# Mutating an antibody Fv against a bacterial HicB-like antitoxin

The target was a bacterial protein containing a HicB-like antitoxin domain.

Target sequence: MNYLVIIEKVGKDYSAYLPDVPGCLAKGRTKEETLKNIKLSFNVHVQVLEEDGIQLPKPKTEAKYISV

Starting antibody Fv, with VH and VL each numbered sequentially: VH: QVQLVQSGAEVKKPGASVKVSCKASGYTFTYYSMQWVRQAPGQGLEWMGEIDPGNGKPEYTENFKDRVTMTRDTSTSTVYMELSSLRSEDTAVYYCARGLPFEYAPLQTGVWGQGTLVTVSS VL: DIQMTQSPSSLSASVGDRVTITCGASENIRNFLNWYQQKPGKAPKLLIYGAGKLMDGVPSRFSGSGSGTDFTLTISSLQPEDFATYYCQNVWGRASTFGQGTKVEIK

Structure prediction before any mutation:
């Protein structure tokens, strides 16, 4: 099961989130660190949702590039 | 119940260091970052930095990176903030607060410690 | 670091008034913004996360809106317990910076 990750440069650092998992956010100094951190944030988020009896949302978001 | 309990008030002289503790209970300590925020008398909130209690890695603002050290002890579920080379303008209430690694929070995110007054005077 | 600018810095209002506080970010922070209430001598209390999601136990007269760089906290009918200082906080940038605060005082 694959979730889309949006990574953006914020100043000299990076922030990332999962569009399909509300509140799943991570930060890092590099893209690589940020991707590692978003996976960690996701795992914590899954555990939190399970403790509250809330089902994990299914992935539904896609991203495409268009030529302009 | 989620609680953050901080160490007591401190009086320090300029040039000294202070180490404030924050003991967490009622939740899984390593699931959330712990941030430190200070508030000088009559002033607003100033974010100082945060620590990931799972791996012990801190992040500091530029203003504090040379004087602050954040650490944690997973066996006691406690984080520490040490501020060195104290000046009179460091007089403030220092808060620990459970960080928000995600915005969706049916868990009680936004839990703050009671604050620790640090007074720096000659 | 992302700069957070609140307006106004203070206001005077009466019980029952509609109060609006704004928060501007120097960069796009999506909806990753919190609102806090602070009373004298107390730690800040989280009211709203994700720009518009109320924390459990926060009265429905509080609402948040906005995304990107412009955000609003609204109190639809001010109550005596709402006289406090309010802060926004960015949680998108590496430093989770606060606005300077808006003091809501009794008229």
């Amino acid at each position: 099961m694959n979730y889309l990750v949006i990574i953006e440069k914020v100043g000299k650092d990076y922030s990332a989130y999962l569009p399909d998992v509300p509140g799943c956010l991570a930060k890092g100094r590099t893209k690589e660190e940020t991707l590692k951190n978003i996976k960690l944030s996701f795992n914590v988020h899954v555990q939190v949702l399970e403790e509250d009896g809330i089902q994990l949302p299914k992935p539904k978001t896609e991203a495409k590039y268009i030529s302009v | 119940q989620v609680q953050l309990v901080q160490s007591g008030a401190e009086v320090k002289k300029p040039g000294a260091s202070v180490k404030v503790s924050c003991k967490a209970s009622g939740y899984t300590f390593t699931y959330y970052s712990m941030q430190w925020v200070r508030q000088a008398p009559g002033q607003g909130l100033e974010w100082m930095g945060e620590i990931d209690p799972g791996n012990g890695k801190p992040e500091y603002t530029e203003n504090f990176k040379d004087r602050v050290t954040m650490t944690r002890d997973t066996s006691t579920s406690t984080v520490y903030m040490e501020l060195s080379s104290l000046r009179s303008e460091d007089t403030a209430v220092y808060y620990c607060a459970r960080g928000l690694p995600f915005e969706y929070a049916p868990l009680q995110t936004g839990v703050w410690g009671q604050g620790t007054l640090v007074t720096v005077s000659s | 670091d992302i700069q957070m600018t609140q307006s106004p810095s203070s206001l005077s209002a009466s019980v029952g008034d509609r109060v609006t506080i704004t928060c501007g970010a120097s960069e796009n922070i999506r909806n990753f913004l919190n609102w806090y209430q602070q009373k004298p001598g107390k730690a800040p209390k989280l009211l709203i996360y994700g720009a518009g999601k109320l924390m459990d136990g926060v009265p429905s007269r509080f609402s948040g809106s906005g995304s990107g760089t412009d955000f609003t906290l609204t109190i639809s009918s001010l109550q005596p317990e709402d006289f406090a200082t309010y802060y926004c906080q960015n949680v998108w940038g590496r430093a989770s910076t606060f606005g300077q605060g808006t003091k809501v005082e009794i008229k």

All structures here were predicted, and each verdict on binding was computed from their interfaces rather than measured.

1. The first step changed P to F at position 101 of VH, in CDR-H3, where the proline only grazed target G23 and L25. The mutant outperformed the starting design in silico and became the parent sequence, the base for further mutations. The phenylalanine merely brushed target G23, so direct contacts did not explain the gain. Replacing proline may have let the loop backbone settle differently.

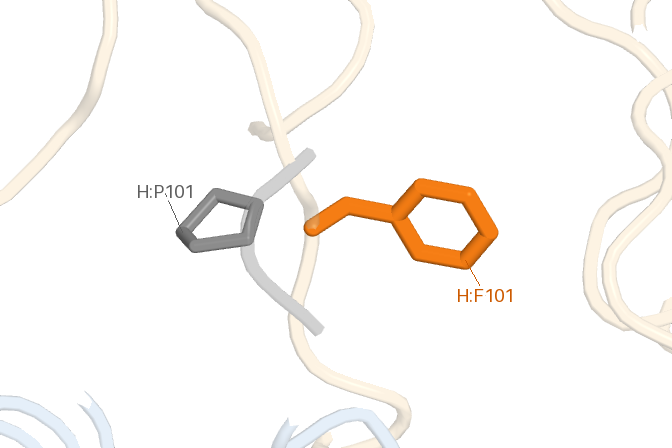
VH P to F at position 101, with the old binder overlaid on the new pose, the old side chain gray and the new one orange; target residues, otherwise blue, are too distant to appear. Here and below, any dashes link polar atoms that lie close in one sampled model; a bond that most other predictions lack is treated as absent in the text.

2. VH Y31, in CDR-H1, rested against V44 and Q47 on a target helix and hydrogen-bonded to Q47. The predicted effect of Y to R at position 31 was negative, and the parent sequence stayed. Arginine kept the hydrogen bond but lost the packing, which suggested that the ring's fit against the helix was the valuable part.

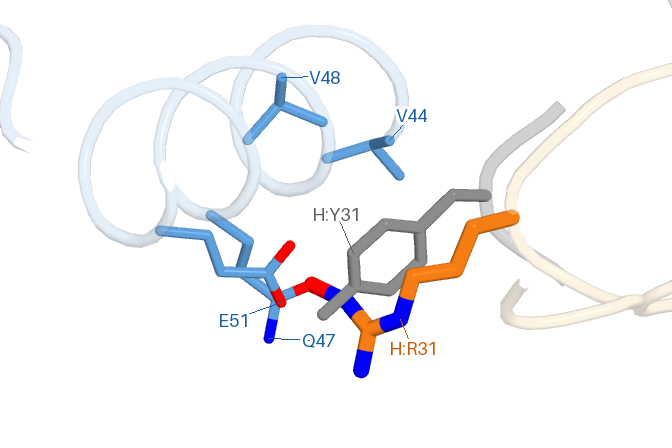
VH Y to R at position 31, beside target V44, Q47, V48 and E51.

3. In CDR-H2, K to Q at position 57 of VH replaced a lysine that formed a salt bridge with target E33. The prediction hardly moved, and the mutation was not kept. Glutamine made only glancing contact with E33, so the bridge probably added little, as is common for ion pairs exposed to water.

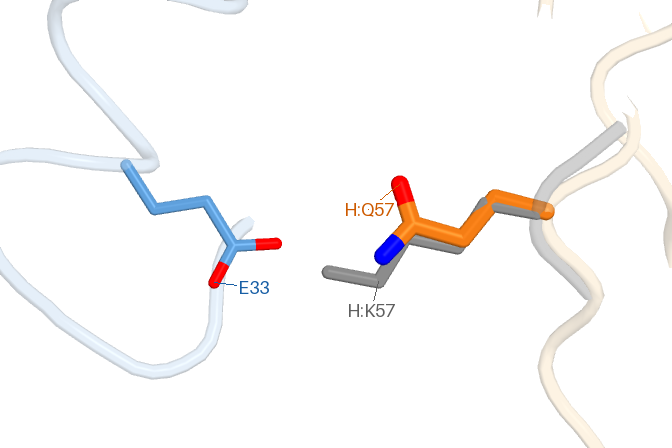
VH K to Q at position 57, shown with target E33.

4. Nearby, VH E59 formed a salt bridge with target R29 while lying close to the like charge of target E33. With E to L at position 59, the design underperformed the parent sequence in silico and was set aside. Leucine found no stable partner, although VH F102 picked up packing against target C24. Losing the bridge apparently cost more than any relief from repulsion returned.

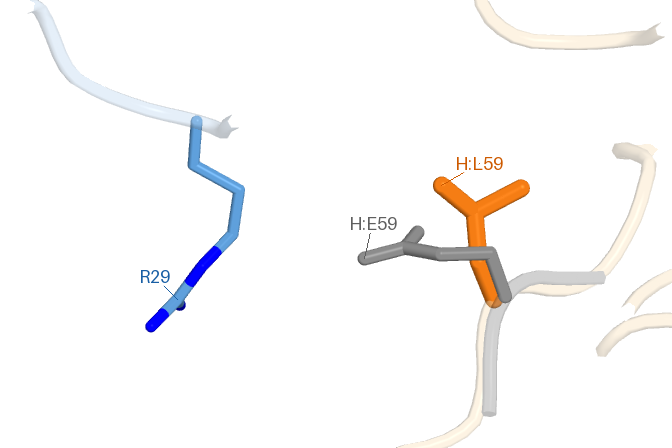
VH E to L at position 59, shown with target R29.

5. This step made R to L at position 94 of VL, in CDR-L3, where the arginine lay against target D13 and formed a salt bridge with it. The predicted effect was positive, and the mutation joined the parent sequence. Leucine gave up the bridge but packed against target D13, K27 and R29. Lysine and arginine have long hydrocarbon stems, and a neutral, nonpolar residue could plausibly rest on them without bringing another positive charge into the area.

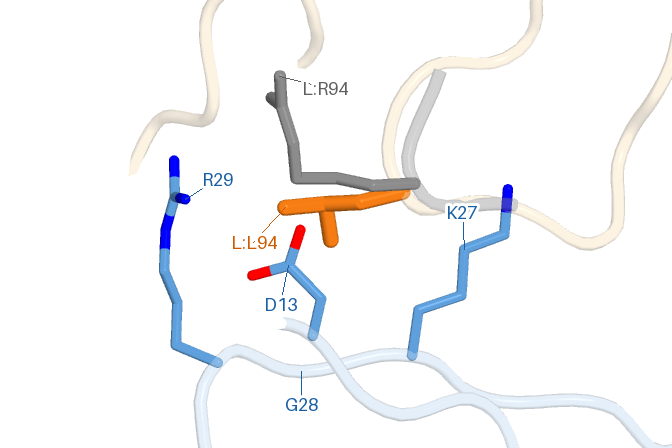
VL R to L at position 94, among target D13, K27, G28 and R29.

6. VH Y104, in CDR-H3, contacted target V48, L49, D52 and I54 and hydrogen-bonded to D52. Removing its hydroxyl, through Y to F at position 104, was neutral in silico, so tyrosine stayed. The phenylalanine sat against target P22, H45 and L49 instead, perhaps trading one set of contacts for another of similar worth.

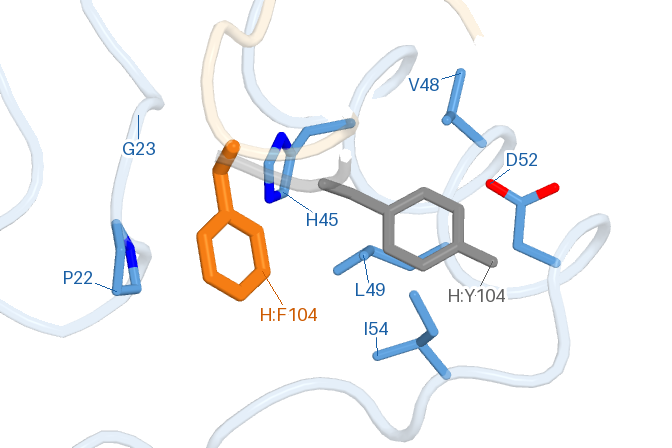
VH Y to F at position 104, with target residues including P22, H45, L49 and D52.

7. Next door, E to S at position 103 of VH shortened a side chain that leaned on the target loop residues P22 and G23. The result was about level with the parent sequence, which was retained. Serine only skimmed those residues, implying that the glutamate's packing contributed little.

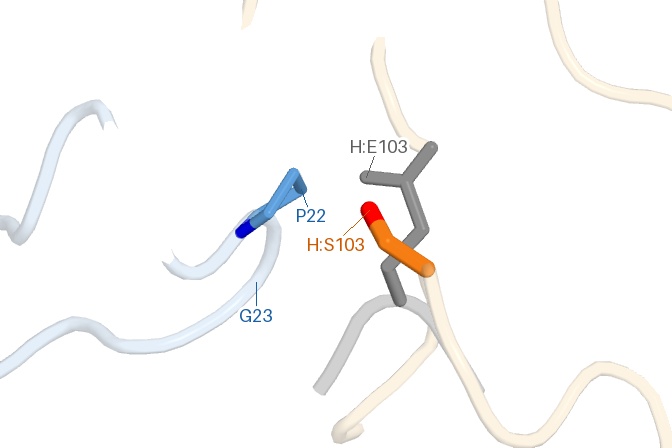
VH E to S at position 103, beside target P22 and G23.

8. VH F102 packed against target V44, H45 and V48, and its backbone hydrogen-bonded to that of target G23. The mutation F to M at position 102 had no appreciable predicted effect and was not adopted. Methionine held no lasting contact with the target, so the contacts left this tolerance unexplained.

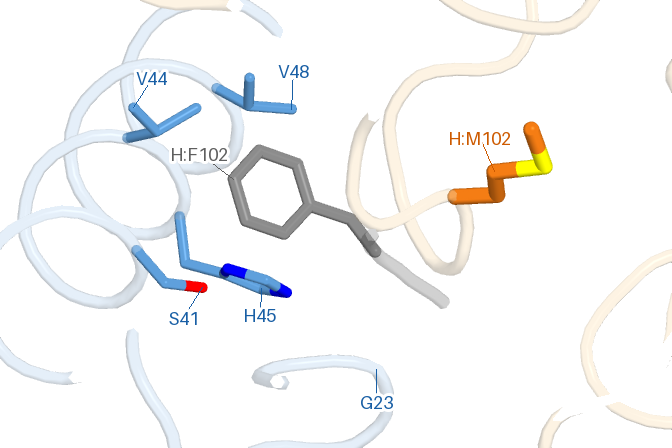
VH F to M at position 102, with target G23, S41, V44, H45 and V48.

9. The mutation Y to K at position 104 of VH put a flexible, charged chain in place of the ring that touched target V48, L49, D52 and I54. In silico it roughly matched the parent sequence, which stayed as it was. Lysine made no consistent contact, while VH Y31 gained a hydrogen bond to target Q47. That bond may have compensated, or the ring may have mattered less than its contacts suggested.

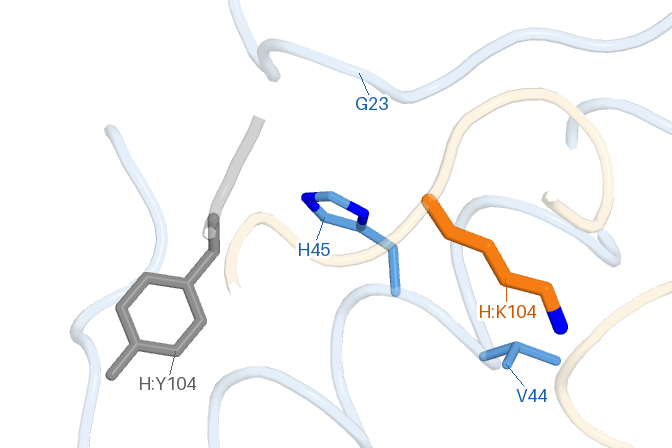
VH Y to K at position 104, with the old binder overlaid on the new pose near target G23, V44 and H45.

10. VL L94, carried forward from step 5, lay against target D13, K27 and R29. Changing L to M at position 94 left the prediction essentially unchanged, and leucine remained. Methionine covered the same residues plus target G28, and the hydrogen bond from VH Y31 to target Q47 appeared again. Either nonpolar side chain seemed to suit this patch.

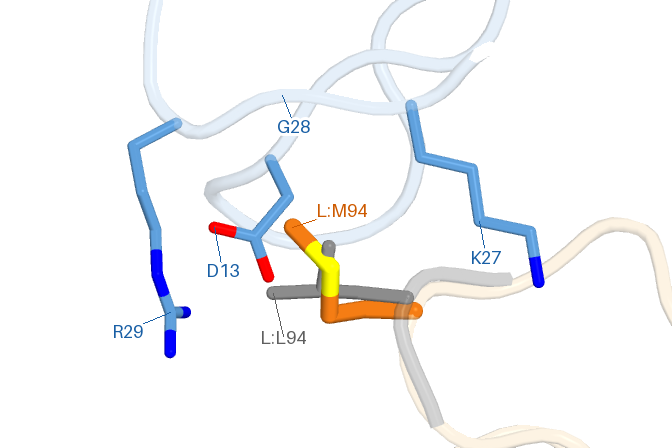
VL L to M at position 94, among target D13, K27, G28 and R29.

11. With F to N at position 102 of VH, a small polar residue replaced the one that contacted target G23, V44, H45 and V48. The predicted effect was neutral, and the parent sequence was kept. Asparagine packed only against target V44, with VH Y31 again bonding to target Q47. As with methionine, the aromatic ring looked dispensable.

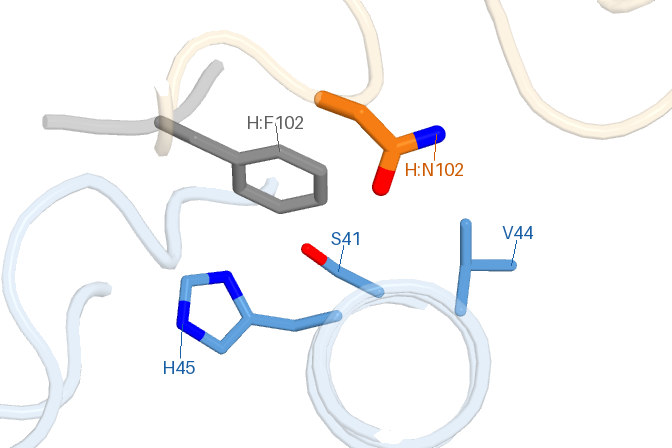
VH F to N at position 102, with the old binder overlaid on the new pose near target S41, V44 and H45.

12. This step tried Y to R at position 104 of VH, removing the tyrosine that bonded to target D52 and lay on target V48, L49 and I54. The variant performed about as well as the parent sequence in silico and was not carried forward. Arginine settled against target H45 and V48. Since aromatic and positively charged residues fared alike, this position probably did little to anchor the complex.

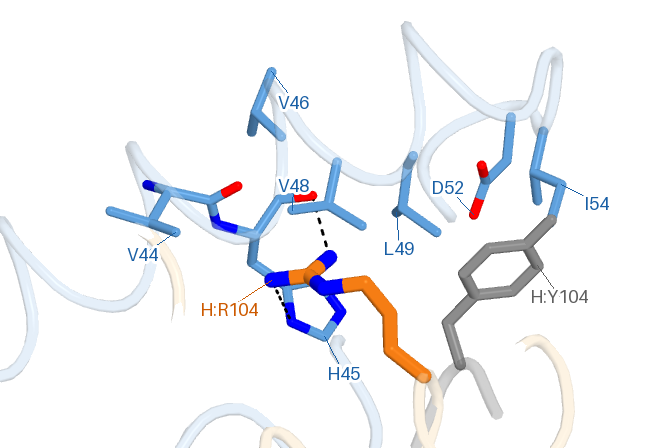
VH Y to R at position 104, with target residues including H45, V48, L49 and D52.

13. In CDR-L3, VL G93 made a backbone hydrogen bond to K27 on a target strand. The mutation G to E at position 93 underperformed by a wide margin in silico and was discarded. The complex could not be modelled with confidence, leaving no reliable new contacts to read. Glycine fits tight spaces and adopts backbone angles that other residues resist, so glutamate may have crowded the strand or distorted the loop.

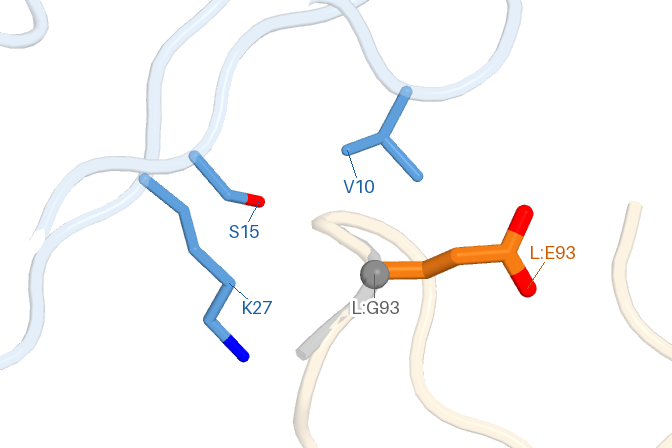
VL G to E at position 93, with target V10, S15 and K27.

14. The mutation F to Y at position 102 of VH added a hydroxyl to the residue that lay on target V44, H45 and V48 and shared a backbone hydrogen bond with target G23. It made little predicted difference, so phenylalanine stayed. Tyrosine packed against target G23 alone, another sign that the helix contacts at this position were not essential.

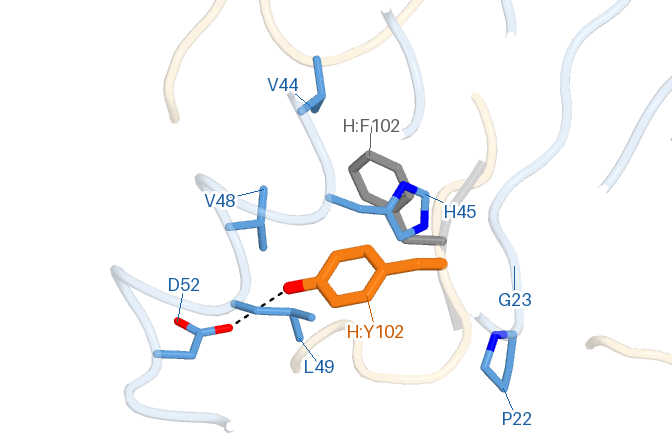
VH F to Y at position 102, with target residues including G23, V44, H45 and V48.

15. VL R30, in CDR-L1, formed a salt bridge with target E8 and both packed against and hydrogen-bonded to target Y17. The design with R to H at position 30 outperformed the parent sequence in silico and took its place. Histidine hydrogen-bonded to E8 and packed against both target residues. Its compact ring may have fitted the strand surface more closely, keeping a polar link with less flexibility to lose than arginine.

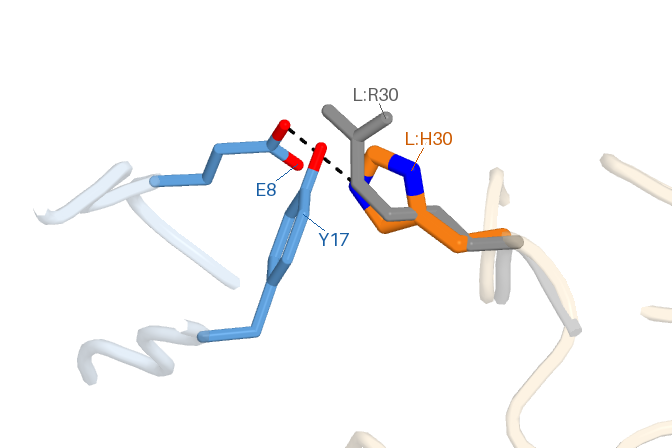
VL R to H at position 30, beside target E8 and Y17.

16. VH F101, introduced in step 1, made only faint contact with target G23, L25 and S41. For F to M at position 101 the predicted effect was negligible, and the parent sequence stood. Methionine packed against target S41 and V44 without evident benefit. This fitted the idea that the earlier gain came from removing proline.

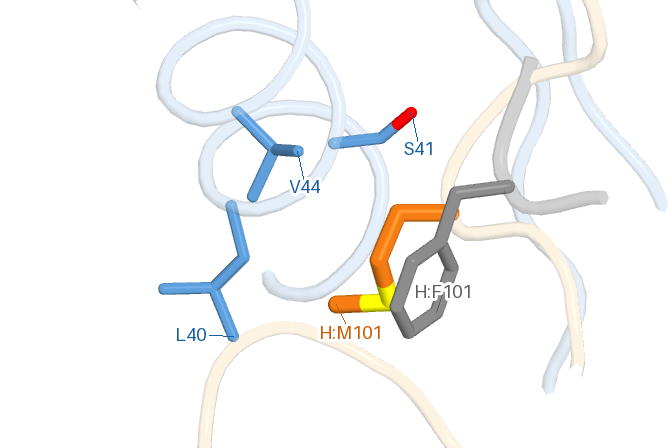
VH F to M at position 101, with target L40, S41 and V44.

17. Further along CDR-H3, A to S at position 105 of VH altered a residue with no persistent target contact. The two designs came out about even in silico, and alanine was retained. Serine brushed target V48 and D52, and VH E103 gained packing against target P22, but these additions were presumably too marginal to matter.

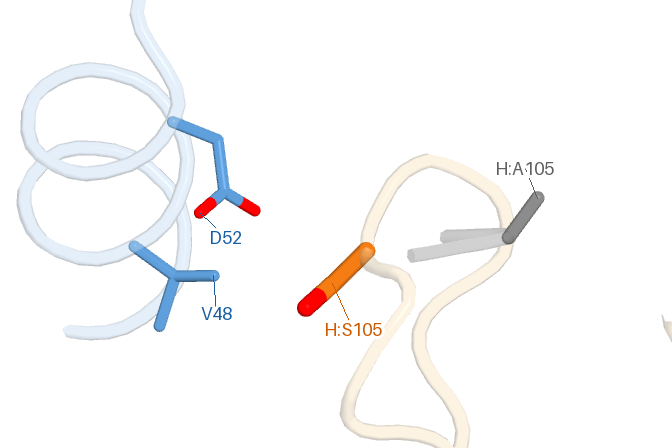
VH A to S at position 105, with the old binder overlaid on the new pose near target V48 and D52.

18. VL F32, in CDR-L1, sat against the target strand residues Y17 and L25. The predicted effect of F to L at position 32 was strongly negative, and the mutation was rejected. Leucine still reached target L25 but lost Y17. Being hydrophobic was apparently not enough, and the broad ring was probably needed to span both residues.

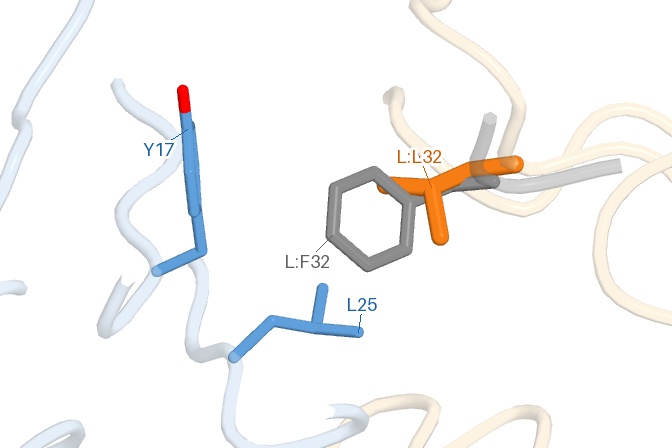
VL F to L at position 32, beside target Y17 and L25.

The best design overall emerged from step 15. It combined P to F at position 101 of VH with R to L at position 94 and R to H at position 30 of VL. It far outperformed the starting design in silico, although confidence in its predicted interface was only moderate.

Final sequence: VH: QVQLVQSGAEVKKPGASVKVSCKASGYTFTYYSMQWVRQAPGQGLEWMGEIDPGNGKPEYTENFKDRVTMTRDTSTSTVYMELSSLRSEDTAVYYCARGLFFEYAPLQTGVWGQGTLVTVSS VL: DIQMTQSPSSLSASVGDRVTITCGASENIHNFLNWYQQKPGKAPKLLIYGAGKLMDGVPSRFSGSGSGTDFTLTISSLQPEDFATYYCQNVWGLASTFGQGTKVEIK

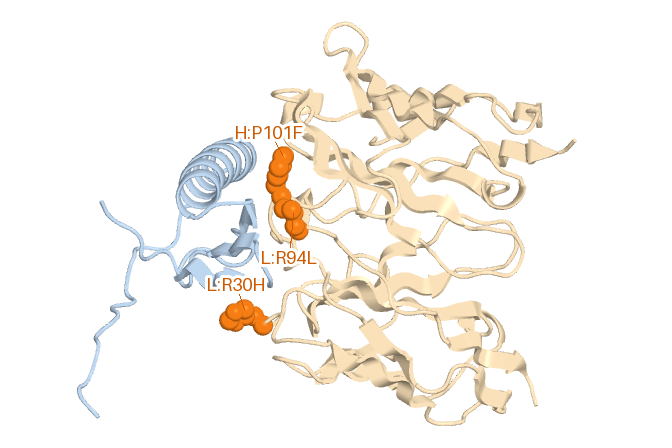
The whole final complex, with the target pale blue, the binder pale orange and the side chains that differ from the start as orange spheres.

The predictions favored a binder that held the target's strands closely through VL, where both of the largest losses occurred. They preferred an aromatic ring at VL 32 across target Y17 and L25, and glycine at VL 93 beside target K27. Histidine at VL 30 and a nonpolar leucine or methionine at VL 94 were favored over the original arginines, despite the salt bridges those had made. In the final model, VL W92 also spread across target E8, V10, S15, A16, Y17 and L25, while VL V91 and S96 hydrogen-bonded to target K27, though none of these three was tested by mutation.

In VH, the predictions favored tyrosine at 31 against the target helix, glutamate at 59 opposite target R29, and phenylalanine or methionine in place of proline at 101. VH 57 and 102 to 105 tolerated every single mutation tried, even where the modelled contacts looked extensive. The changes to avoid, by these predictions, were glutamate at VL 93 and leucine at VL 32 above all, followed by arginine at VH 31 and leucine at VH 59.